The target was a DUF2513 domain-containing protein from Clostridia.

Target sequence: MNVNEKIISTKTELLETIKQGVNILDYIKDERDIDFVTNAIVIEKNDEDSYYEETAEIVFKSILYYVLFTDGETKTLNRCKEIAKYGINGIDGINKIRDLVANEERANILFKPVEIASEATAKAVFEKLNERLSKI

Starting minibinder: MKKKDKDISEKAEEAYKEFKKALTKLLEKMKELYKEYSESGKDNPDILKQFIKVVKKIADLIWDYKEKMKKLLD

Modelled complex:
Amino acid sequence: MNVNEKIISTKTELLETIKQGVNILDYIKDERDIDFVTNAIVIEKNDEDSYYEETAEIVFKSILYYVLFTDGETKTLNRCKEIAKYGINGIDGINKIRDLVANEERANILFKPVEIASEATAKAVFEKLNERLSKI
Amino acid sequence: MKKKDKDISEKAEEAYKEFKKALTKLLEKMKELYKEYSESGKDNPDILKQFIKVVKKIADLIWDYKEKMKKLLD
């Protein structure tokens, strides 16, 4: 991922760039940058959590696609965090996210795994996602 | 209709047909996995992982199609 002529290629470098107040969404150029950002923020080395973590990653990717490619949206990480927080309010909050992401084709399809999951699984997924987003 | 516009129109139609064929195949797979997941009581992590792989492929396919169309119109 290229940020002001600097190649950011590790989680540590990305998190430091975010801490410096850089809006990293401005520097997303392609699908590889999206995959880098979502993996770096959501995935931690933890054998026991991979089930919810993988679903949390794809939910964040859905939100990121929505924010990046929807006209009129605020293209910031803070907006992504705000949207993700709706999911801790149960099914009504999850449905609010679904209604937002339905407006972007790729965001819509990427939201399907959490949409079809059981209520208990969806709750755990959003708890995981929001825990990871609280660190940035 | 100019010759260049006709060539672009034909390339766009071919790109759409290839996209639609690939998309239909993946949507059918997604539907099968959803049925399998539902029948397992929505508690089988391996089926959910397979479902995730298919939706990622669909998102990639849509990205690639949009990039191809953008390049064609440039």
């Amino acid at each position: 991922m290229n940020v002001n002529e600097k190649i950011i290629s590790t989680k540590t470098e990305l998190l430091e760039t975010i801490k410096q107040g850089v809006n990293i969404l401005d520097y997303i150029k392609d699908e590889r940058d999206i995959d880098f950002v979502t993996n770096a923020i959501v995935i931690e080395k933890n054998d026991e959590d991979s089930y919810y973590e993988e679903t949390a990653e794809i939910v964040f990717k859905s939100i990121l696609y929505y924010v990046l490619f929807t006209d009129g949206e605020t293209k910031t990480l803070n907006r992504c965090k705000e949207i993700a927080k709706y999911g801790i309010n149960g099914i009504d909050g999850i449905n609010k996210i679904r209604d937002l992401v339905a407006n972007e084709e790729r965001a819509n399809i990427l939201f399907k795994p959490v949409e079809i999951a059981s209520e208990a699984t969806a709750k755990a997924v959003f708890e995981k996602l929001n825990e990871r987003l609280s660190k940035i | 209709m100019k010759k260049k516009d006709k060539d672009i129109s034909e390339k766009a139609e071919e790109a759409y047909k290839e996209f639609k064929k690939a998309l239909t195949k993946l949507l059918e797979k997604m539907k099968e996995l959803y049925k399998e997941y539902s029948e397992s009581g929505k508690d089988n992590p391996d089926i959910l992982k397979q479902f995730i792989k298919v939706v990622k492929k669909i998102a990639d396919l849509i990205w690639d199609y949009k990039e191809k169309m953008k390049k064609l119109l440039d």

All structures and effects on binding are a model's estimates, presumably reasonable but not measured.

Round 1 combined K49R and I52K in the binder's second helix, giving a far poorer predicted binder. Ile52 had rested against the target's Thr55 and Pro113, while Lys49 only grazed its Ser50 and Glu54. The model could not place the variant reliably. A charge in the largely nonpolar site of Ile52 may have been costly, though neither mutation was tested alone.

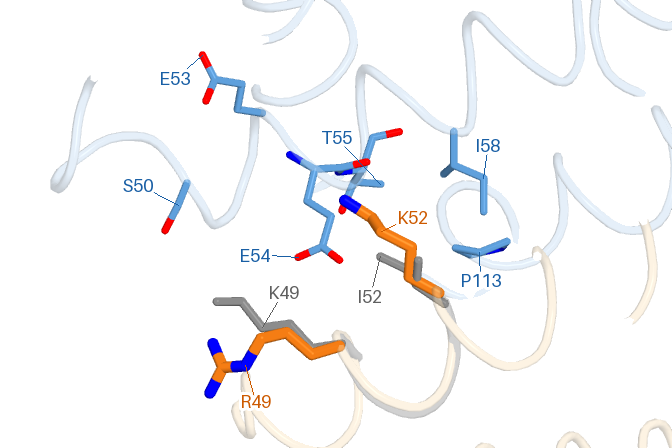
I52K and K49R overlaid on the earlier pose near target Ser50, Glu54, Thr55 and Pro113, with old side chains gray, new ones orange and target residues blue. In every panel, a dashed line is a polar contact in that particular model; the text follows the consensus of the predictions, so the two can differ.

Round 2 paired P45W with W63H and was strongly disfavored by the calculation. Binder Pro45 had touched the target's Tyr51, and Trp63 had spanned its Asp30, Glu31, Ile34, Tyr65 and Phe69. No dependable complex emerged. Histidine's smaller, more polar ring may cover that broad patch poorly, but the bulk added at position 45 could also have mattered.

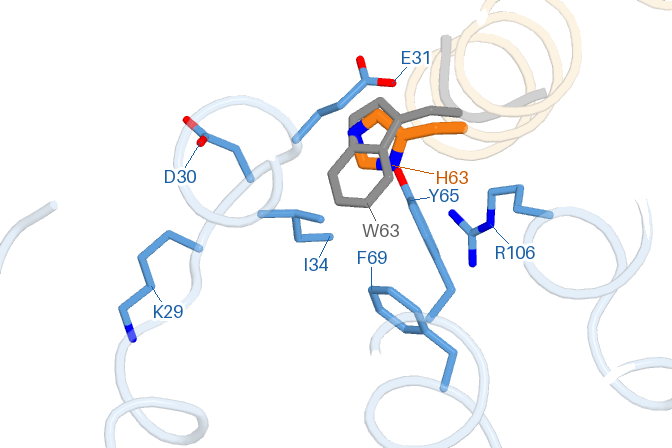
W63H overlaid on the earlier pose near target Glu31, Ile34, Tyr65 and Phe69.

In round 3, K42V with I52Y underperformed badly in silico, leaving the binding mode uncertain. Lys42, in a binder loop, had hydrogen-bonded to the backbone of target Ile116, which a valine side chain cannot do. Tyrosine may also have been too large for the space beside target Thr55 and Pro113.

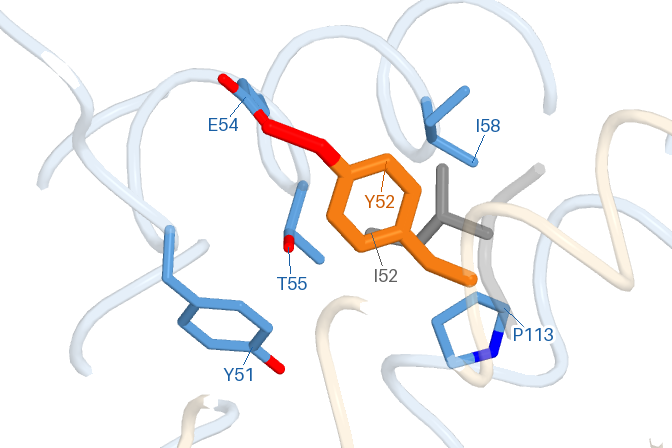
I52Y near target Thr55, Ile58 and Pro113.

Round 4 brought K42W and K49T, and the result was a much poorer predicted binder with no settled placement. Because binder Lys49 had contributed little contact, losing the lysine that bonded to target Ile116 was the likelier cause, though this was not isolated.

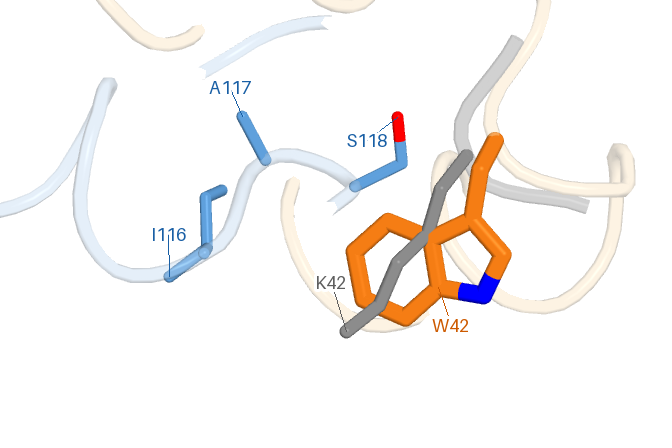
K42W overlaid on the earlier pose near target Ile116, Ala117 and Ser118.

Round 5 introduced L48F and K56E, which the calculation favored, and the variant became the running best. Binder Leu48 had touched the target's Tyr51 and Pro113; the larger phenylalanine also reached Thr55, Ile116 and Ala117. Binder Glu56 kept the old lysine's contact with target Ile58 and added a salt bridge to target Lys61. Fuller packing and complementary charge could each have helped.

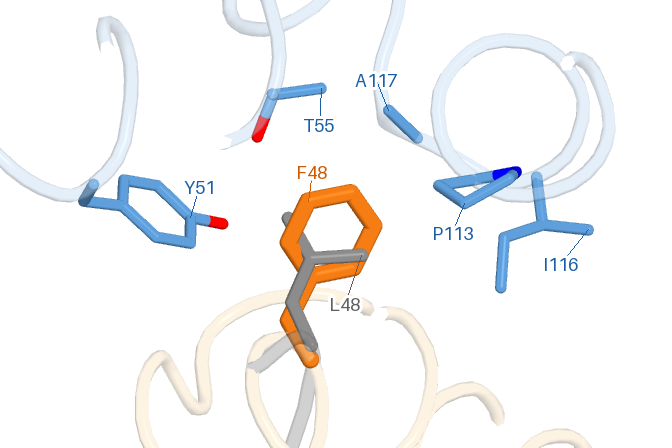
L48F among target Tyr51, Thr55, Pro113, Ile116 and Ala117.

With P45A and A59Q, round 6 fell far short of the running best in silico. Binder Ala45 still touched target Tyr51. Binder Ala59 had sat against the target's Arg106 and Leu110, and glutamine added hydrogen bonds to its Glu31 and Tyr65 and contact with Ile109. However, the salt bridge from binder Glu56 disappeared. The longer polar side chain may have crowded a site suited to alanine.

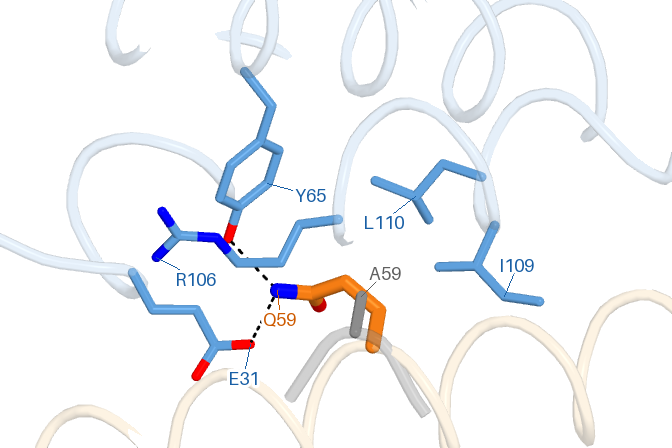
A59Q among target Glu31, Tyr65, Arg106, Ile109 and Leu110.

Round 7 made the single mutation E56F, which was heavily disfavored by the calculation. The binder could no longer be positioned with confidence. Phenylalanine cannot form glutamate's salt bridge to target Lys61, and its ring may fit poorly beside target Ile58. Lysine had been tolerated here, so lost charge pairing was probably not the whole explanation.

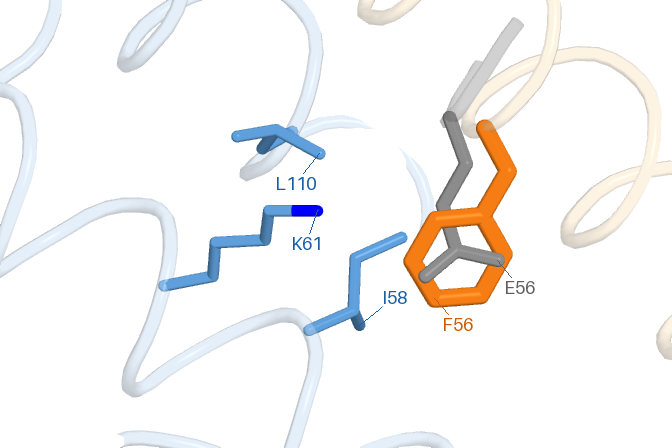
E56F near target Ile58, Lys61 and Leu110.

In round 8, K42W and W63E produced a far poorer predicted binder that adopted a different pose. Binder position 42 moved from the target's Ile116 to its Arg106 and Ile109, and Glu63 bonded to target Ser118, away from the tryptophan's patch. That patch includes the target's acidic Asp30 and Glu31, which would plausibly repel glutamate.

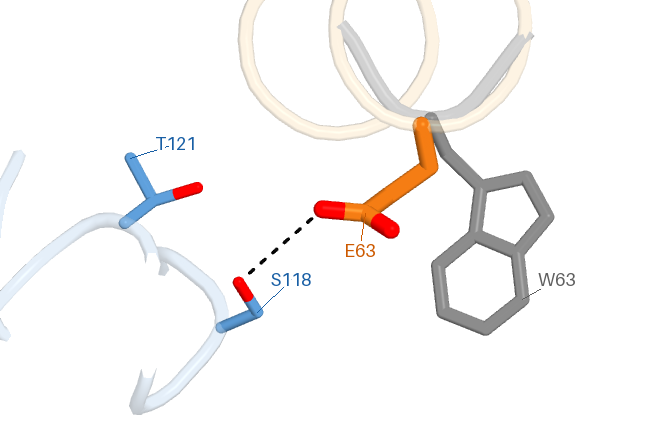
W63E near target Ser118 and Thr121, with the old binder overlaid on the new pose.

Round 9 tested M30F and D64E and underperformed by a wide margin in silico. In the binder's first helix, Met30 had touched target Ile109, whereas phenylalanine met target Lys112. Binder Glu64, like the aspartate, remained near the like-charged target Glu31. Binder Phe48 lost target Ile116 and Lys66 lost its packing against target Arg106, but these small shifts did not clearly explain so large a drop.

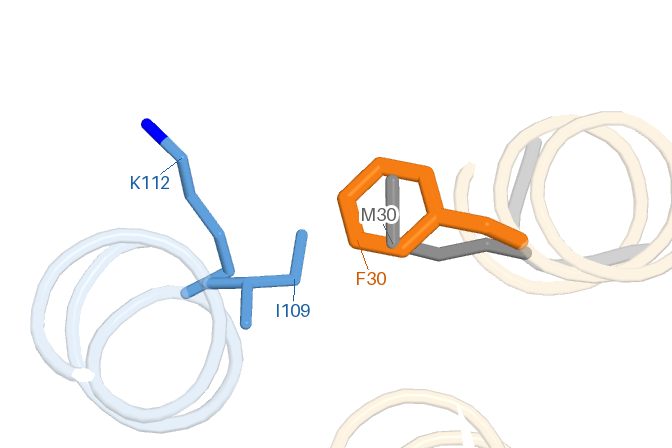
M30F near target Ile109 and Lys112.

Round 10 made W63Y alone, yielding a poorer predicted binder. Tyrosine gained a hydrogen bond to the backbone of target Glu31 and contact with target Arg106, but gave up the target's Ile34 and Phe69. The salt bridge from binder Glu56 was also lost. In this design, the new bond apparently did not compensate.

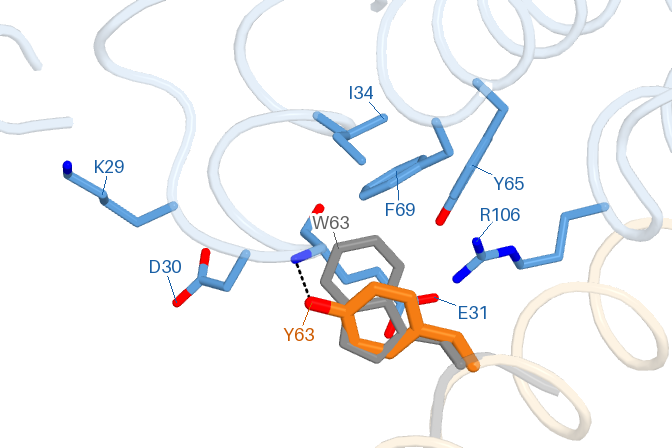
W63Y near target Glu31, Ile34, Tyr65, Phe69 and Arg106.

The calculation strongly disfavored Y37F with K66F in round 11, and no reliable pose was found. Binder Tyr37 had leaned on target Ile116, while Lys66 had formed a salt bridge with target Glu105 and touched Arg106. Both mutations removed polar groups; leaving Glu105 without a partner may have been the greater cost.

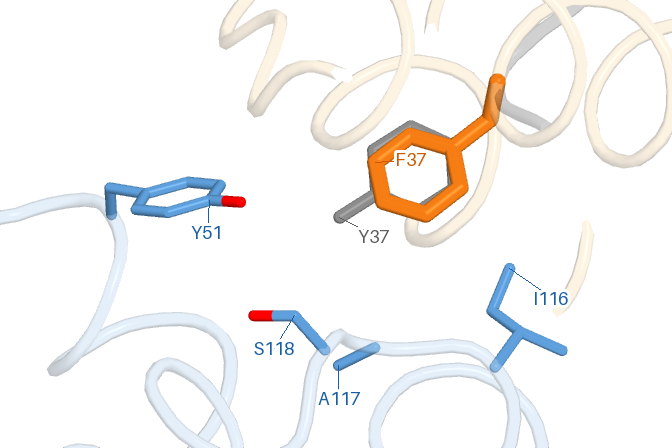
Y37F overlaid on the earlier pose near target Ile116, Ala117 and Ser118.

Round 12 combined W63Y with D64L and underperformed in silico. Binder Tyr63 again bonded to the backbone of target Glu31, but touched only that residue and Arg106, and the salt bridge from binder Glu56 was again absent. Leu64 removed a negative charge near Glu31 without making any lasting contact. Relieving that repulsion did not rescue the tyrosine variant.

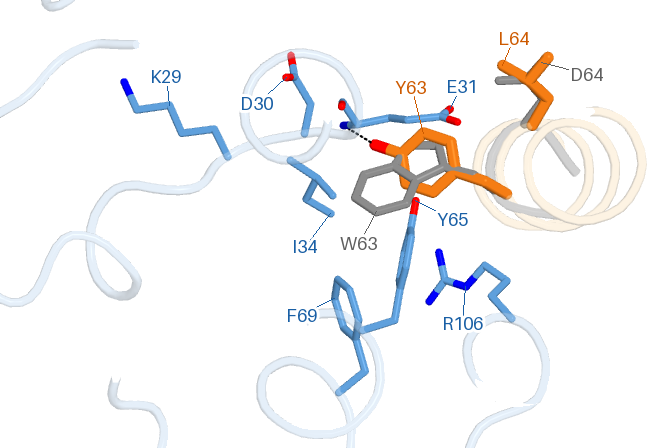
W63Y and D64L near target Asp30, Glu31, Tyr65 and Arg106.

In round 13, P45R gave a better predicted binder and was carried forward. Arginine touched target Tyr51, as proline had, so the contacts did not explain the gain. Its long, positively charged side chain can lie favorably against an aromatic ring, which is one possible reason.

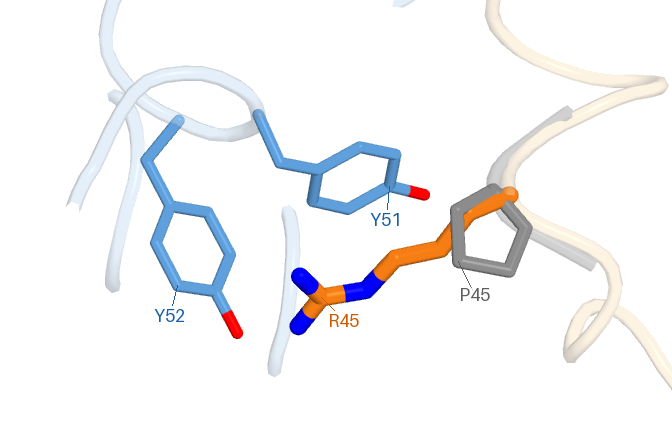
P45R near target Tyr51 and Tyr52.

Round 14 paired F48I with K66R and underperformed severely in silico, with no trustworthy placement. Binder Phe48 had bridged the target's Tyr51 and its surface around Pro113, where a β-branched isoleucine may fit poorly. Arginine kept the charge that binder Lys66 had offered target Glu105, but could have sat less comfortably beside target Arg106.

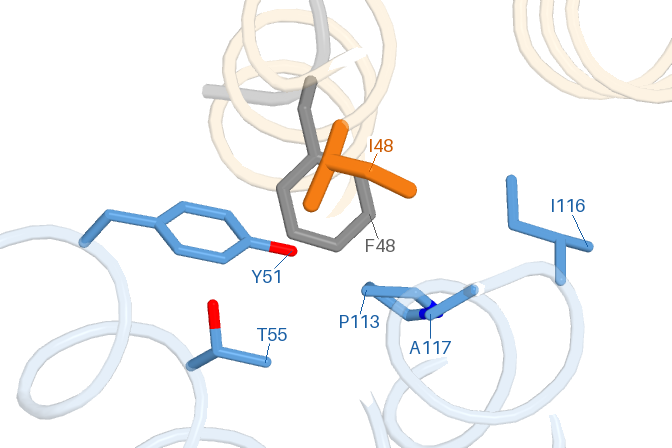
F48I among target Tyr51, Thr55, Pro113, Ile116 and Ala117.

D60N and I62V, in round 15, were disfavored by the calculation. Binder Asn60 removed a like-charge pairing with target Glu31 but made only faint contact where aspartate had lain against it. Binder Val62 still touched target Arg106, with a shorter side chain than isoleucine. Thinner packing may have outweighed any electrostatic relief.

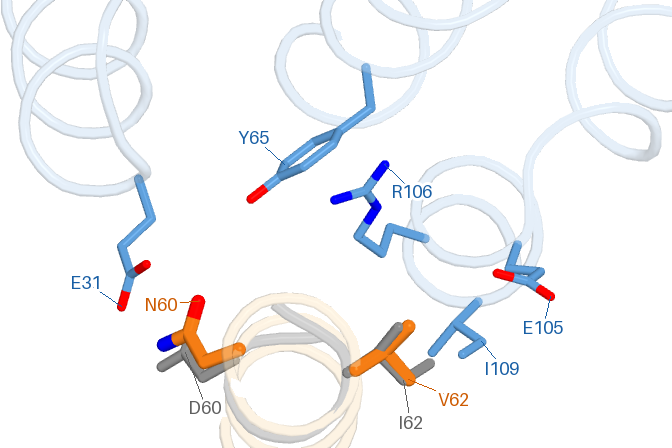
I62V and D60N near target Glu31, Tyr65 and Arg106.

Round 16 introduced F48H and V55A, which together outperformed the running best in silico and replaced it. Binder His48 made fewer packing contacts than phenylalanine, keeping the target's Tyr51 and Ile116, but hydrogen-bonded to Tyr51 and the backbone of Pro113. Binder Ala55 retained the target's Ile109 and Pro113 and lost Leu110. Binder Ile52 now reached target Ile58, while Met30 left target Ile109. The new bonds, a closer fit allowed by alanine, or both may have been responsible.

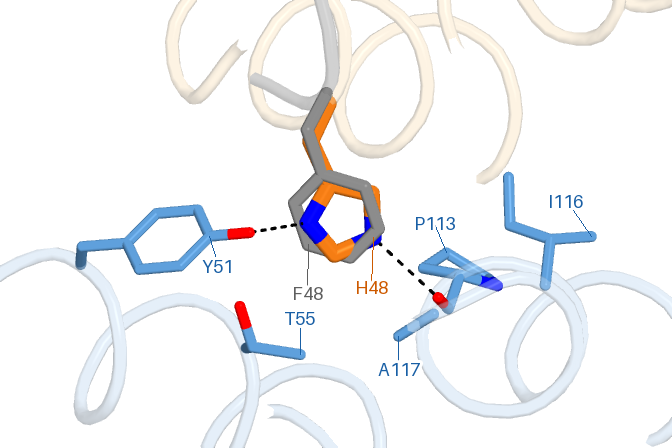
F48H among target Tyr51, Pro113 and Ile116.

In round 17, W63Y with K66Y was neither favored nor disfavored by the calculation, and was not kept. Binder Tyr63 again traded the target's Ile34 and Phe69 for a backbone bond to Glu31. Binder Tyr66 replaced the salt bridge to target Glu105 with a hydrogen bond and lay against target Arg106 without a like charge. These gains may have offset other losses, including the salt bridge from binder Glu56.

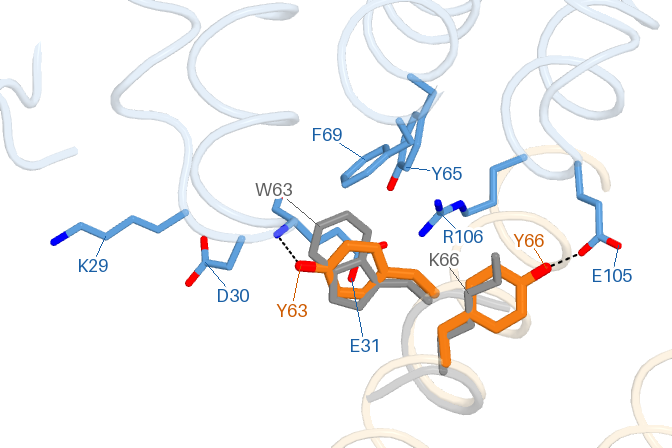
W63Y and K66Y near target Glu31, Tyr65, Glu105 and Arg106.

Round 18 made W63Y alone and gave a comparable predicted binder, so tryptophan stayed. Tyrosine made the same trade, and the salt bridge from binder Glu56 was again lost. A mutation disfavored in round 10 was thus neutral here, perhaps because the changes at binder positions 45, 48 and 55 had reduced reliance on this patch.

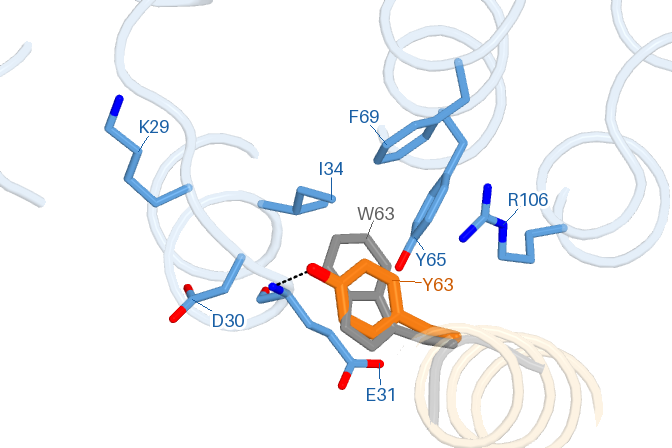
W63Y near target Asp30, Glu31, Ile34, Tyr65 and Phe69.

The best design overall came from round 16 and differed from the start by P45R, L48H, V55A and K56E. It was a far better predicted binder, with a confidently modelled interface.

Final sequence: MKKKDKDISEKAEEAYKEFKKALTKLLEKMKELYKEYSESGKDNRDIHKQFIKVAEKIADLIWDYKEKMKKLLD

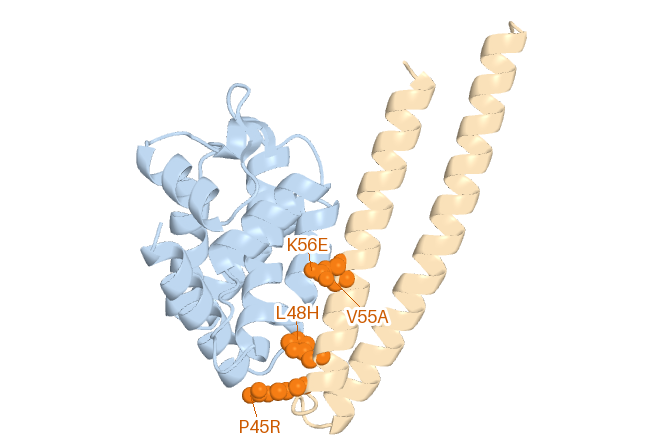
The final complex, with the target pale blue, the binder pale orange and side chains that differ from the start as orange spheres.

The predictions favored an interface carried by the binder's second helix. Binder Phe51, Ile52, Ile58 and small residues at 55 and 59 covered the nonpolar surface around the target's Ile109, Leu110 and Pro113, with Tyr34 and Tyr37 from the first helix against target Ile116. Target Tyr51 was best served by arginine at binder position 45 and a hydrogen-bonding ring at 48. Position 63 called for a large aromatic, with tryptophan the safer choice. Polar partners completed the favored set: binder Lys42 for the backbone of target Ile116, Glu56 for target Lys61, and Lys66 for target Glu105, where tyrosine was also tolerated.

The calculation argued most directly against phenylalanine at binder position 56. Paired mutations also cautioned against charge or bulk at 52, a longer side chain at 59, histidine or glutamate at 63, and replacing Lys42. Neither variant that removed an acidic residue near target Glu31 brought a predicted gain.